The target is a DUF3888 domain-containing protein from Bacillaceae.

Target sequence: MKMGKKDVIEEKLLRFAAPNLYQKMVDVFSSYNIHSYDIYATVVKQEKGYDLTLRFSQSFSQSVTAFVSFEQAKNPDEEVTSFLKETAEKCKNQLISDYYKMIKL

Starting binder sequence: SLREELREALRRFREAILAGDRDAVFKYQDEIDILIFELQDIESSEAVRKLNKLLLQVLFIVNSFASGSPPEVIRAELEEMERLAQ

Structure prediction before any mutation:
């Protein structure tokens, strides 16, 4: 039996690993005027789904995580949509906060 | 090789950033994303960790570029990208 490295931080971009979930994220976030370059979205594949991480804010210092099943990744449901909306609101508030910090220079 | 393609895409990305060529910046970011995704399937875990840092650094640069960051900030971020790519 092999001594695992902590597997595998095998983070992969959401865009390639789960395209339907990525498109759902883009659709939700665009209604909040959040651009693709504002979010770093990655997944780590697990036995029954993905550990999804969304990073945002200056230096991508803020993050949220959620587990999504393979079925949810293919067909995003209300649970996933609510998570994405909550994240979009948090991201928008942080982007506004970052903007005010920037203009006080 | 995929590594050679990655080095070329990184060079083109750097040129696009320095030229202020927004369309080229996003084009080469997309190419870099694809190449790293392909490399993730064939490289060692240690190499993949470094590739993942490079992937994030490229996004840092794109975010700074799109946000209008000062040129000296962007230049420093590009230098870090070059370091991670070695």
């Amino acid at each position: 039996m092999k001594m695992g490295k902590k597997d595998v931080i095998e983070e992969k971009l959401l865009r390639f690993a789960a395209p339907n979930l990525y498109q759902k994220m883009v659709d939700v976030f665009s209604s909040y005027n959040i651009h693709s370059y504002d979010i770093y979205a990655t997944v780590v594949k697990q036995e029954k789904g993905y550990d999804l991480t969304l990073r945002f804010s200056q230096s991508f210092s803020q993050s949220v995580t959620a587990f999504v099943s393979f079925e949810q990744a293919k067909n995003p449901d209300e649970e996933v949509t609510s998570f994405l909306k909550e994240t979009a609101e948090k991201c928008k508030n942080q982007l506004i906060s970052d903007y005010y910090k920037m203009i006080k220079l | 090789s995929l590594r050679e393609e990655l080095r070329e895409a990184l060079r083109r990305f750097r040129e696009a950033i320095l030229a202020g060529d927004r369309d080229a910046v996003f084009k080469y970011q997309d190419e870099i994303d694809i190449l790293i995704f392909e490399l993730q399937d064939i490289e060692s875990s240690e190499a993949v960790r470094k590739l993942n840092k490079l992937l994030l650094q490229v996004l840092f640069i794109v975010n700074s570029f799109a946000s209008g960051s000062p040129p000296e900030v962007i230049r420093a971020e590009l230098e870090e990208m070059e370091r991670l790519a070695q």

All structures and outcomes described here are computed predictions, unverified by measurement.

Is the D33N candidate worse at binding than the starting design?

Prediction: Yes, far worse. D33, on the binder's second helix, forms a salt bridge with target R15 and rests against target L13 and F16. Asparagine is similar in size but uncharged, and the candidate has no reliable placement on the target. This suggests that the starting design depends on the carboxylate here.

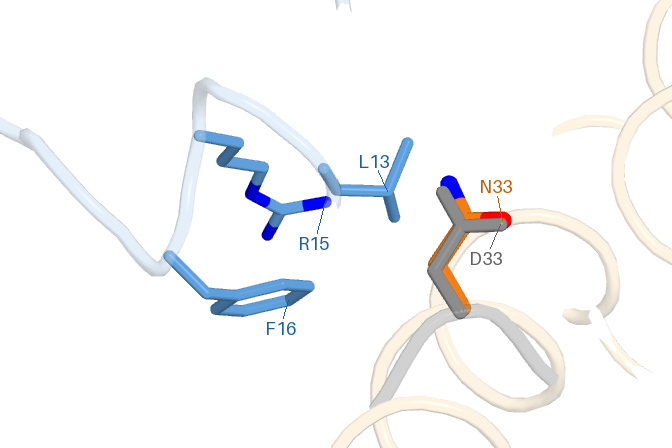
D33N beside target L13, R15 and F16, with the old side chain in gray, the new one in orange and target residues in blue. Only one of the repeated predictions is pictured each time, with dashes for its possible hydrogen bonds; the text goes by what most predictions agree on, which may be fewer bonds.

Is there any binding benefit from F37V?

Prediction: None. It's a major liability. Binder F37, also on helix 2, lies against target K12 and F16. With valine, no convincing complex emerges, perhaps because a short, branched side chain cannot cover the surface that the ring does.

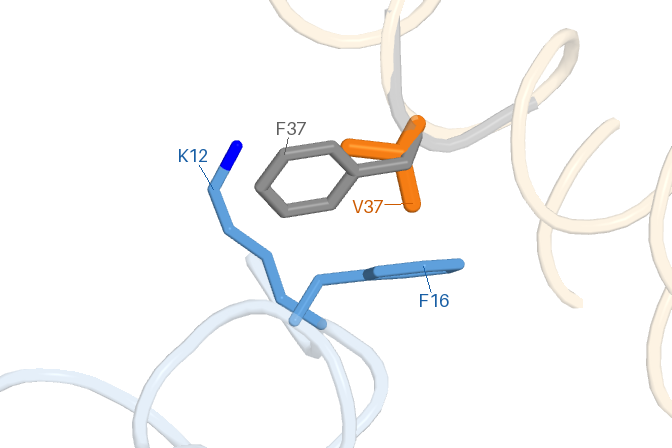
F37V, laid onto the earlier design's pose, with target K12 and F16.

Is the D33T candidate better, worse or the same as the starting design for binding?

Prediction: Much worse. Threonine gives up the charge that pairs with target R15 and introduces a branch next to target L13 and F16. Either change could matter, but the binder's position becomes too uncertain to describe new contacts.

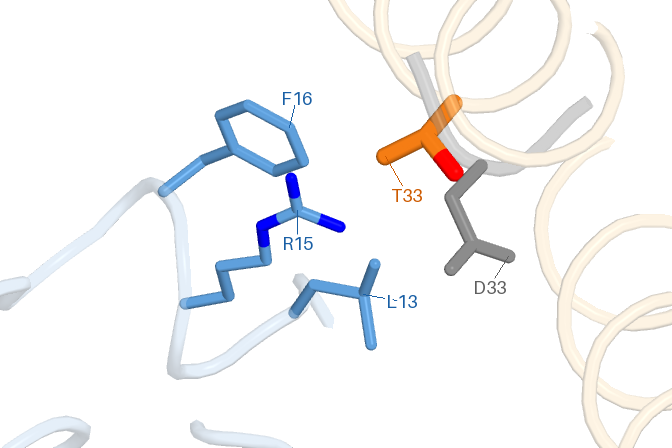
D33T with target L13, R15 and F16.

Does N52H make binding worse than in the starting design?

Prediction: Yes, by a wide margin. Binder N52, on helix 3, only grazes target I9, E11 and Y40, yet the histidine candidate finds no well-defined fit. The ring may be too bulky for this spot, though such light contacts do not explain the size of the drop.

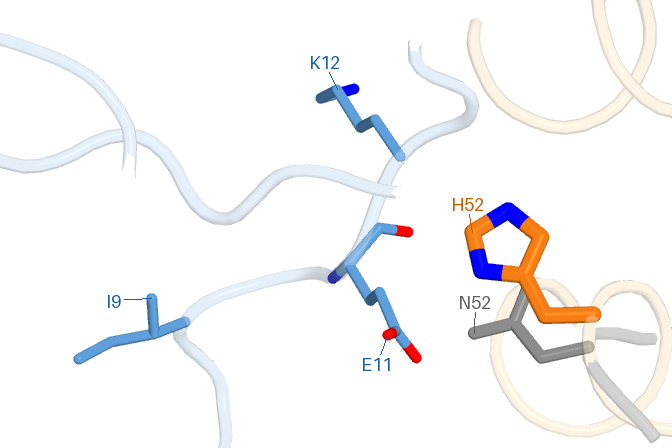
N52H with target I9, E11 and K12.

Does binding gain anything from Q40S?

Prediction: No, it suffers badly. From helix 2, binder Q40 hydrogen bonds to the backbone of target E11 and leans on target K12. Serine is also polar, but probably too short to span that gap, and the candidate cannot be placed with confidence.

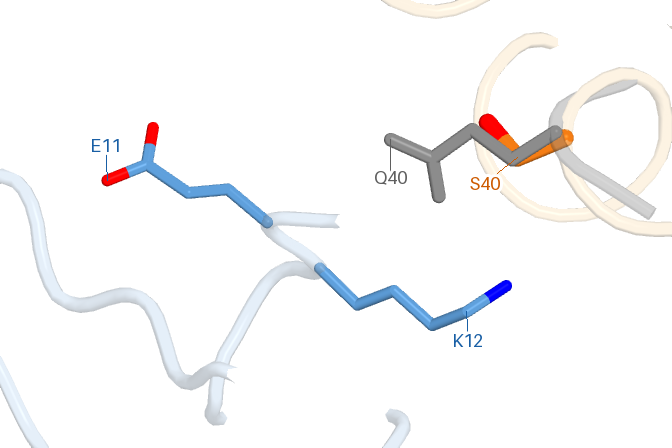
Q40S, overlaid on the earlier design's pose, with target E11 and K12.

Does D30N leave binding better, worse or the same?

Prediction: Far worse. Binder D30, a helical turn from D33, makes its own salt bridge with target R15. With the neutral amide there, no dependable binding arrangement appears. Whether the cause is the missing charge or something particular to asparagine is unclear.

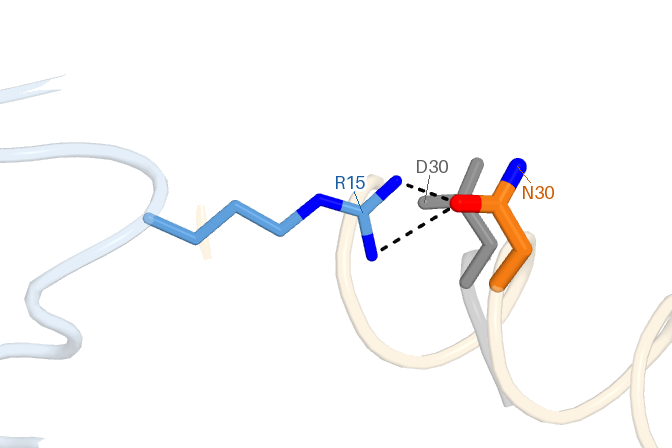
D30N with target R15.

Is the F37W candidate a weaker binder than the starting design?

Prediction: Yes, weaker. Tryptophan keeps the packing against target F16 but loses phenylalanine's contact with target K12. The penalty is smaller than with valine, which suggests that an aromatic ring suits this site but the larger double ring fits less well.

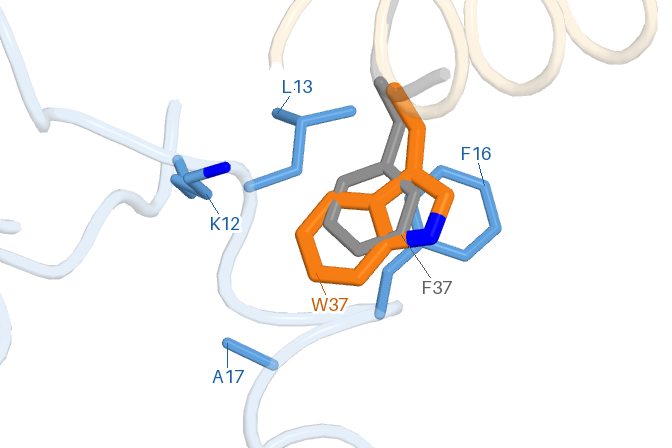
F37W with target K12, L13, F16 and A17.

Does N63M offer any binding benefit?

Prediction: None, and the cost is large. Binder N63, on helix 3, hydrogen bonds to target D38 and the backbone of target Y37, while touching target F60. Methionine leaves the binder without a clear position on the target, plausibly because it cannot replace the amide's hydrogen bonds.

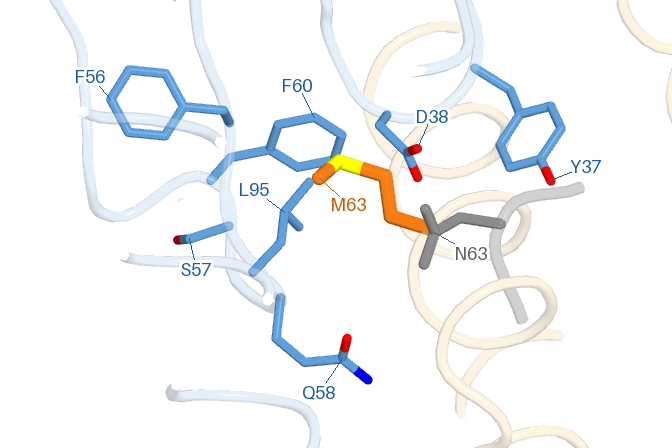
N63M with nearby target residues, including Y37, D38 and F60.

How does F60I compare with the starting design for binding: better, worse or the same?

Prediction: Far better. The binder's F60, on helix 3, sits against S59 and F60 in a target loop. Isoleucine keeps the contact with the target's F60. A compact hydrophobic side chain may settle against that ring more easily, although the contacts alone do not account for so large a gain. F60I is carried forward, and this candidate becomes the current lead.

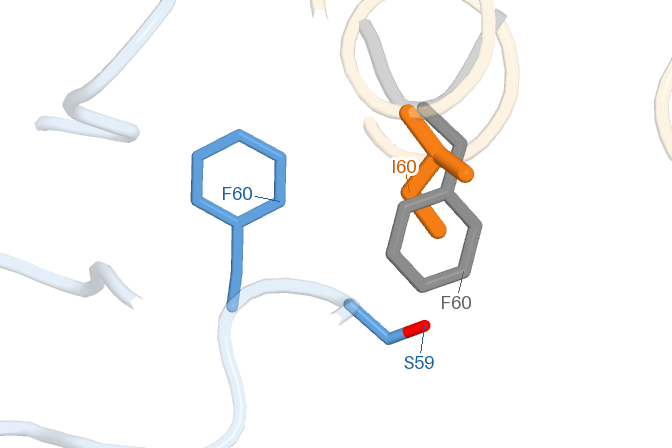
Binder mutation F60I with target S59 and F60.

Is the A66D candidate worse at binding than the current lead?

Prediction: Yes, much worse. Binder A66, on helix 3, rests on target Y37. Aspartate keeps that contact and adds a hydrogen bond to it. Elsewhere, a backbone hydrogen bond appears between binder N52 and target Y40, while binder R49 loses its salt bridge with target E10. The short, charged side chain may shift the helix at a cost that the new bonds do not repay.

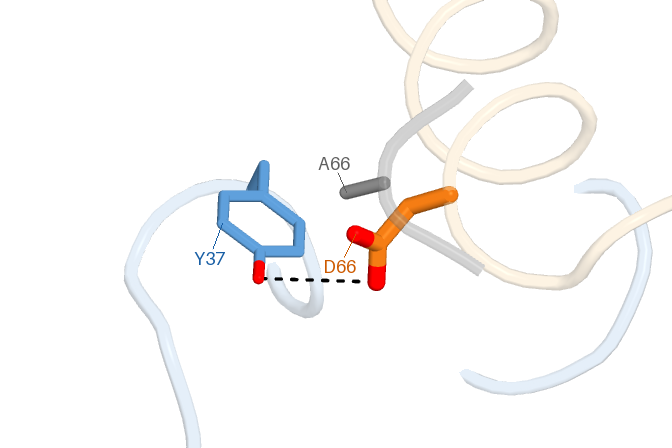
A66D with target Y37.

Is there any binding benefit from L59H?

Prediction: Yes, a clear benefit is expected. Binder L59, on helix 3, touches target Y37, Y40 and F60. Histidine retains only the contact with Y40, and binder V62 also loses touch with target Y37. A flat, polar ring may suit the surface by target Y40 better than leucine does, but the contacts give no direct explanation. L59H joins F60I in the current lead.

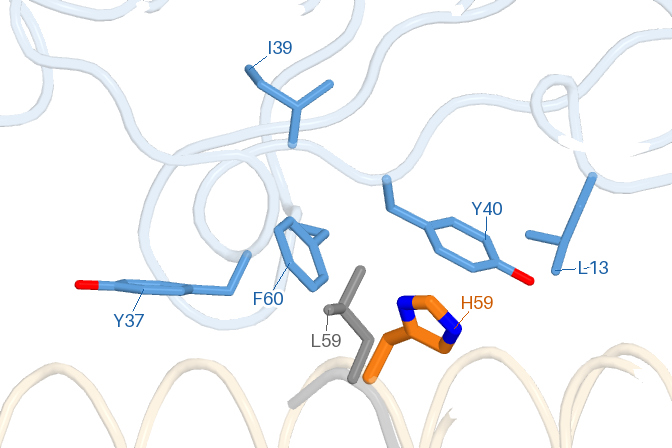
L59H with target L13, Y37, I39, Y40 and F60.

Is the L55I candidate better, worse or the same as the current lead for binding?

Prediction: About the same. Binder L55, on helix 3, meets target L13 and Y40, whereas isoleucine meets only L13. Binder N52 also loses the hydrogen bond it makes in the current lead to the backbone of target E11. The remaining hydrophobic packing seems to be enough, but with no gain, L55 stays.

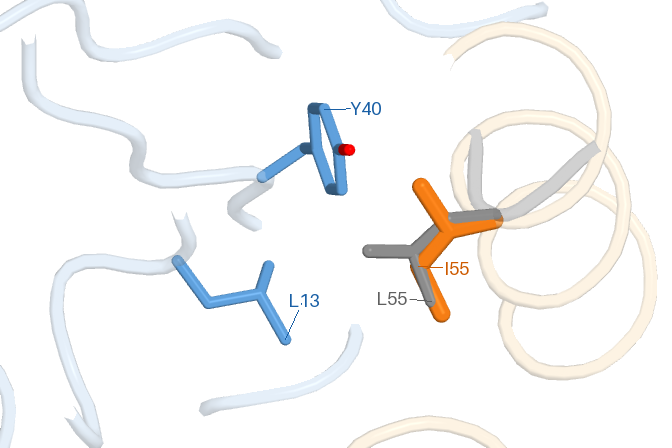
L55I with target L13 and Y40.

Does A47E weaken binding relative to the current lead?

Prediction: No, the two are comparable. Neither alanine nor glutamate at this position on the binder's third helix makes a lasting contact with the target, so the added charge probably has little to act on. The mutation is not kept.

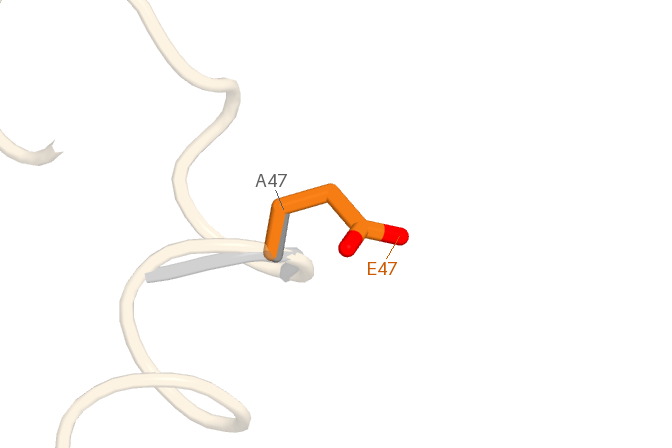
A47E, with no target residue near enough to be drawn.

Does F37Y bring any advantage in binding?

Prediction: No benefit, no harm. Tyrosine at binder position 37 lies against target K12 and F16 just as phenylalanine does. Taken with valine and tryptophan, this points to a preference for a single six-membered aromatic ring, with the hydroxyl making little difference. The current lead keeps F37.

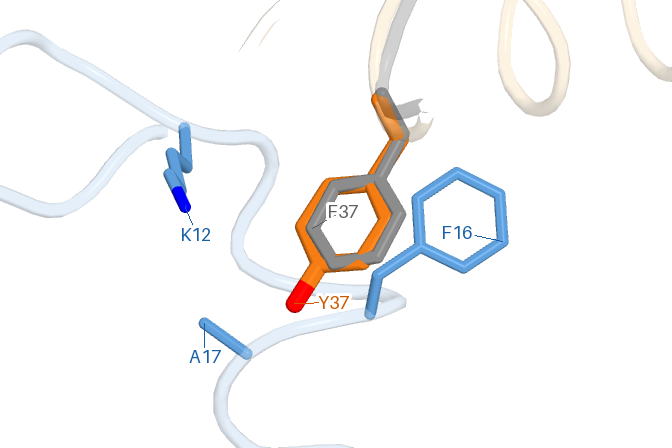
F37Y with target K12, F16 and A17.

With I34G, is binding better, worse or the same?

Prediction: Much the same. Binder I34, on helix 2, presses against target F16, which glycine hardly reaches. The neighbouring binder residues D33 and F37 may cover that ring well enough to make this contact dispensable. I34 is retained.

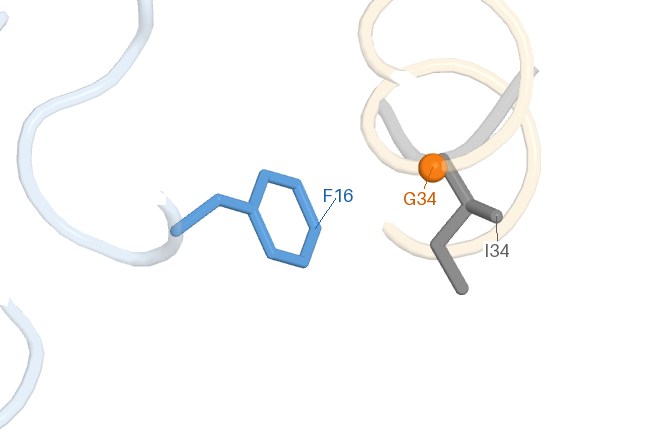
I34G with target F16.

Is the A66E candidate a poorer binder than the current lead?

Prediction: No, they're about level. Glutamate rests on target Y37, as alanine does. Its extra length may let it hold its charge farther from the interface than aspartate can, although A66D is assessed without L59H, so the comparison is imperfect. Alanine stays.

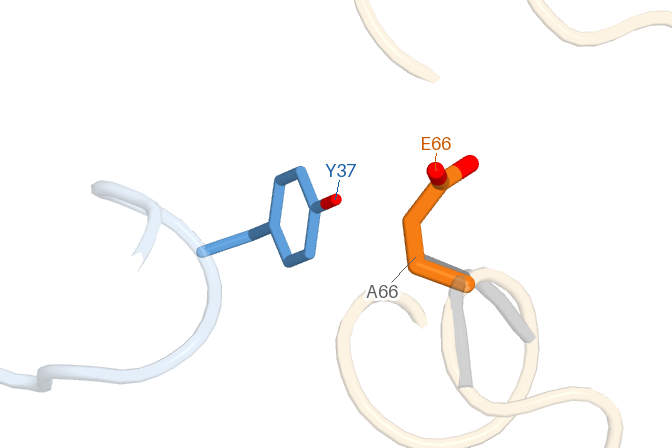
A66E with target Y37.

Is anything gained in binding from I34N?

Prediction: No real gain or loss. Asparagine preserves isoleucine's contact with target F16 despite being polar. Together with glycine, it suggests that binder position 34 does not need a hydrophobic side chain. The current lead is unchanged.

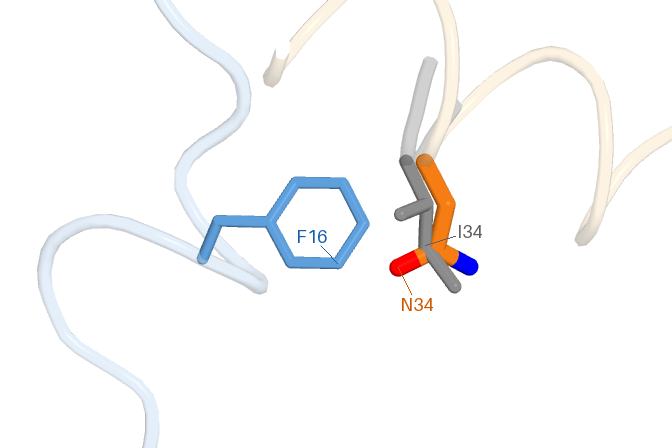
I34N with target F16.

Does the D30L candidate bind better than the current lead, worse or the same?

Prediction: About the same. Leucine only brushes target R15 and F16, and the salt bridges to R15 from binder D30 and D33 both disappear. The contacts do not explain why this is tolerated when D30N is so costly. Perhaps a binder carrying F60I and L59H depends less on those bridges, but both the substitution and the background differ. D30 is kept.

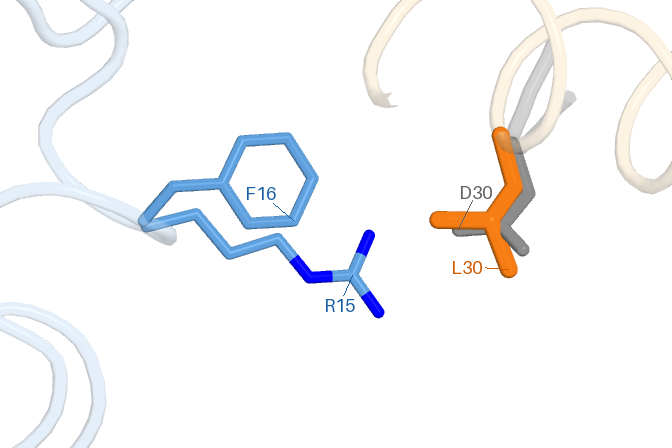
D30L with target R15 and F16.

Which candidate comes out best overall?

Prediction: The one carrying F60I and L59H, which is expected to bind far better than the starting design and has a confidently modelled interface.

Its sequence: SLREELREALRRFREAILAGDRDAVFKYQDEIDILIFELQDIESSEAVRKLNKLLLQVHIIVNSFASGSPPEVIRAELEEMERLAQ

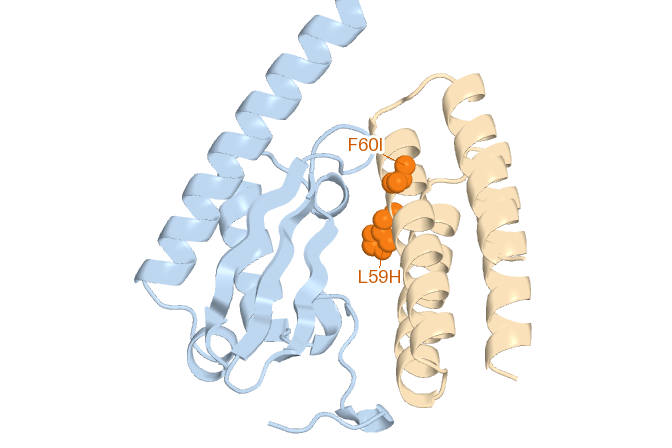
The whole final complex, with the target in pale blue, the binder in pale orange and the side chains changed by L59H and F60I as orange spheres.

What does this target want from a binder?

Prediction: The favored interface spans two binder helices. On helix 2, the predictions favor phenylalanine or tyrosine at 37 against target K12 and F16, glutamine at 40 to reach the backbone of target E11, and aspartate at 33 beside target L13, R15 and F16. Binder D30 also pairs with target R15, though leucine can replace it in the best design.

On helix 3, they favor isoleucine over phenylalanine at 60, against target F60, and histidine over leucine at 59, against target Y40. Asparagines at 52 and 63 supply hydrogen bonds to the target's backbone. Position 55 accepts leucine or isoleucine, and 66 accepts alanine or glutamate. Binder F26, V48 and L56 add packing, and binder D41 and R49 form salt bridges with target K12 and E10 respectively, but no candidate tests these positions. Binder positions 34 and 47 tolerate the mutations tried.

In the backgrounds tested, the predictions argue against valine or tryptophan at binder position 37, serine at 40, asparagine at 30, asparagine or threonine at 33, histidine at 52, methionine at 63 and aspartate at 66. Overall, they appear to favor side chains of suitable shape and reach over simply adding contacts.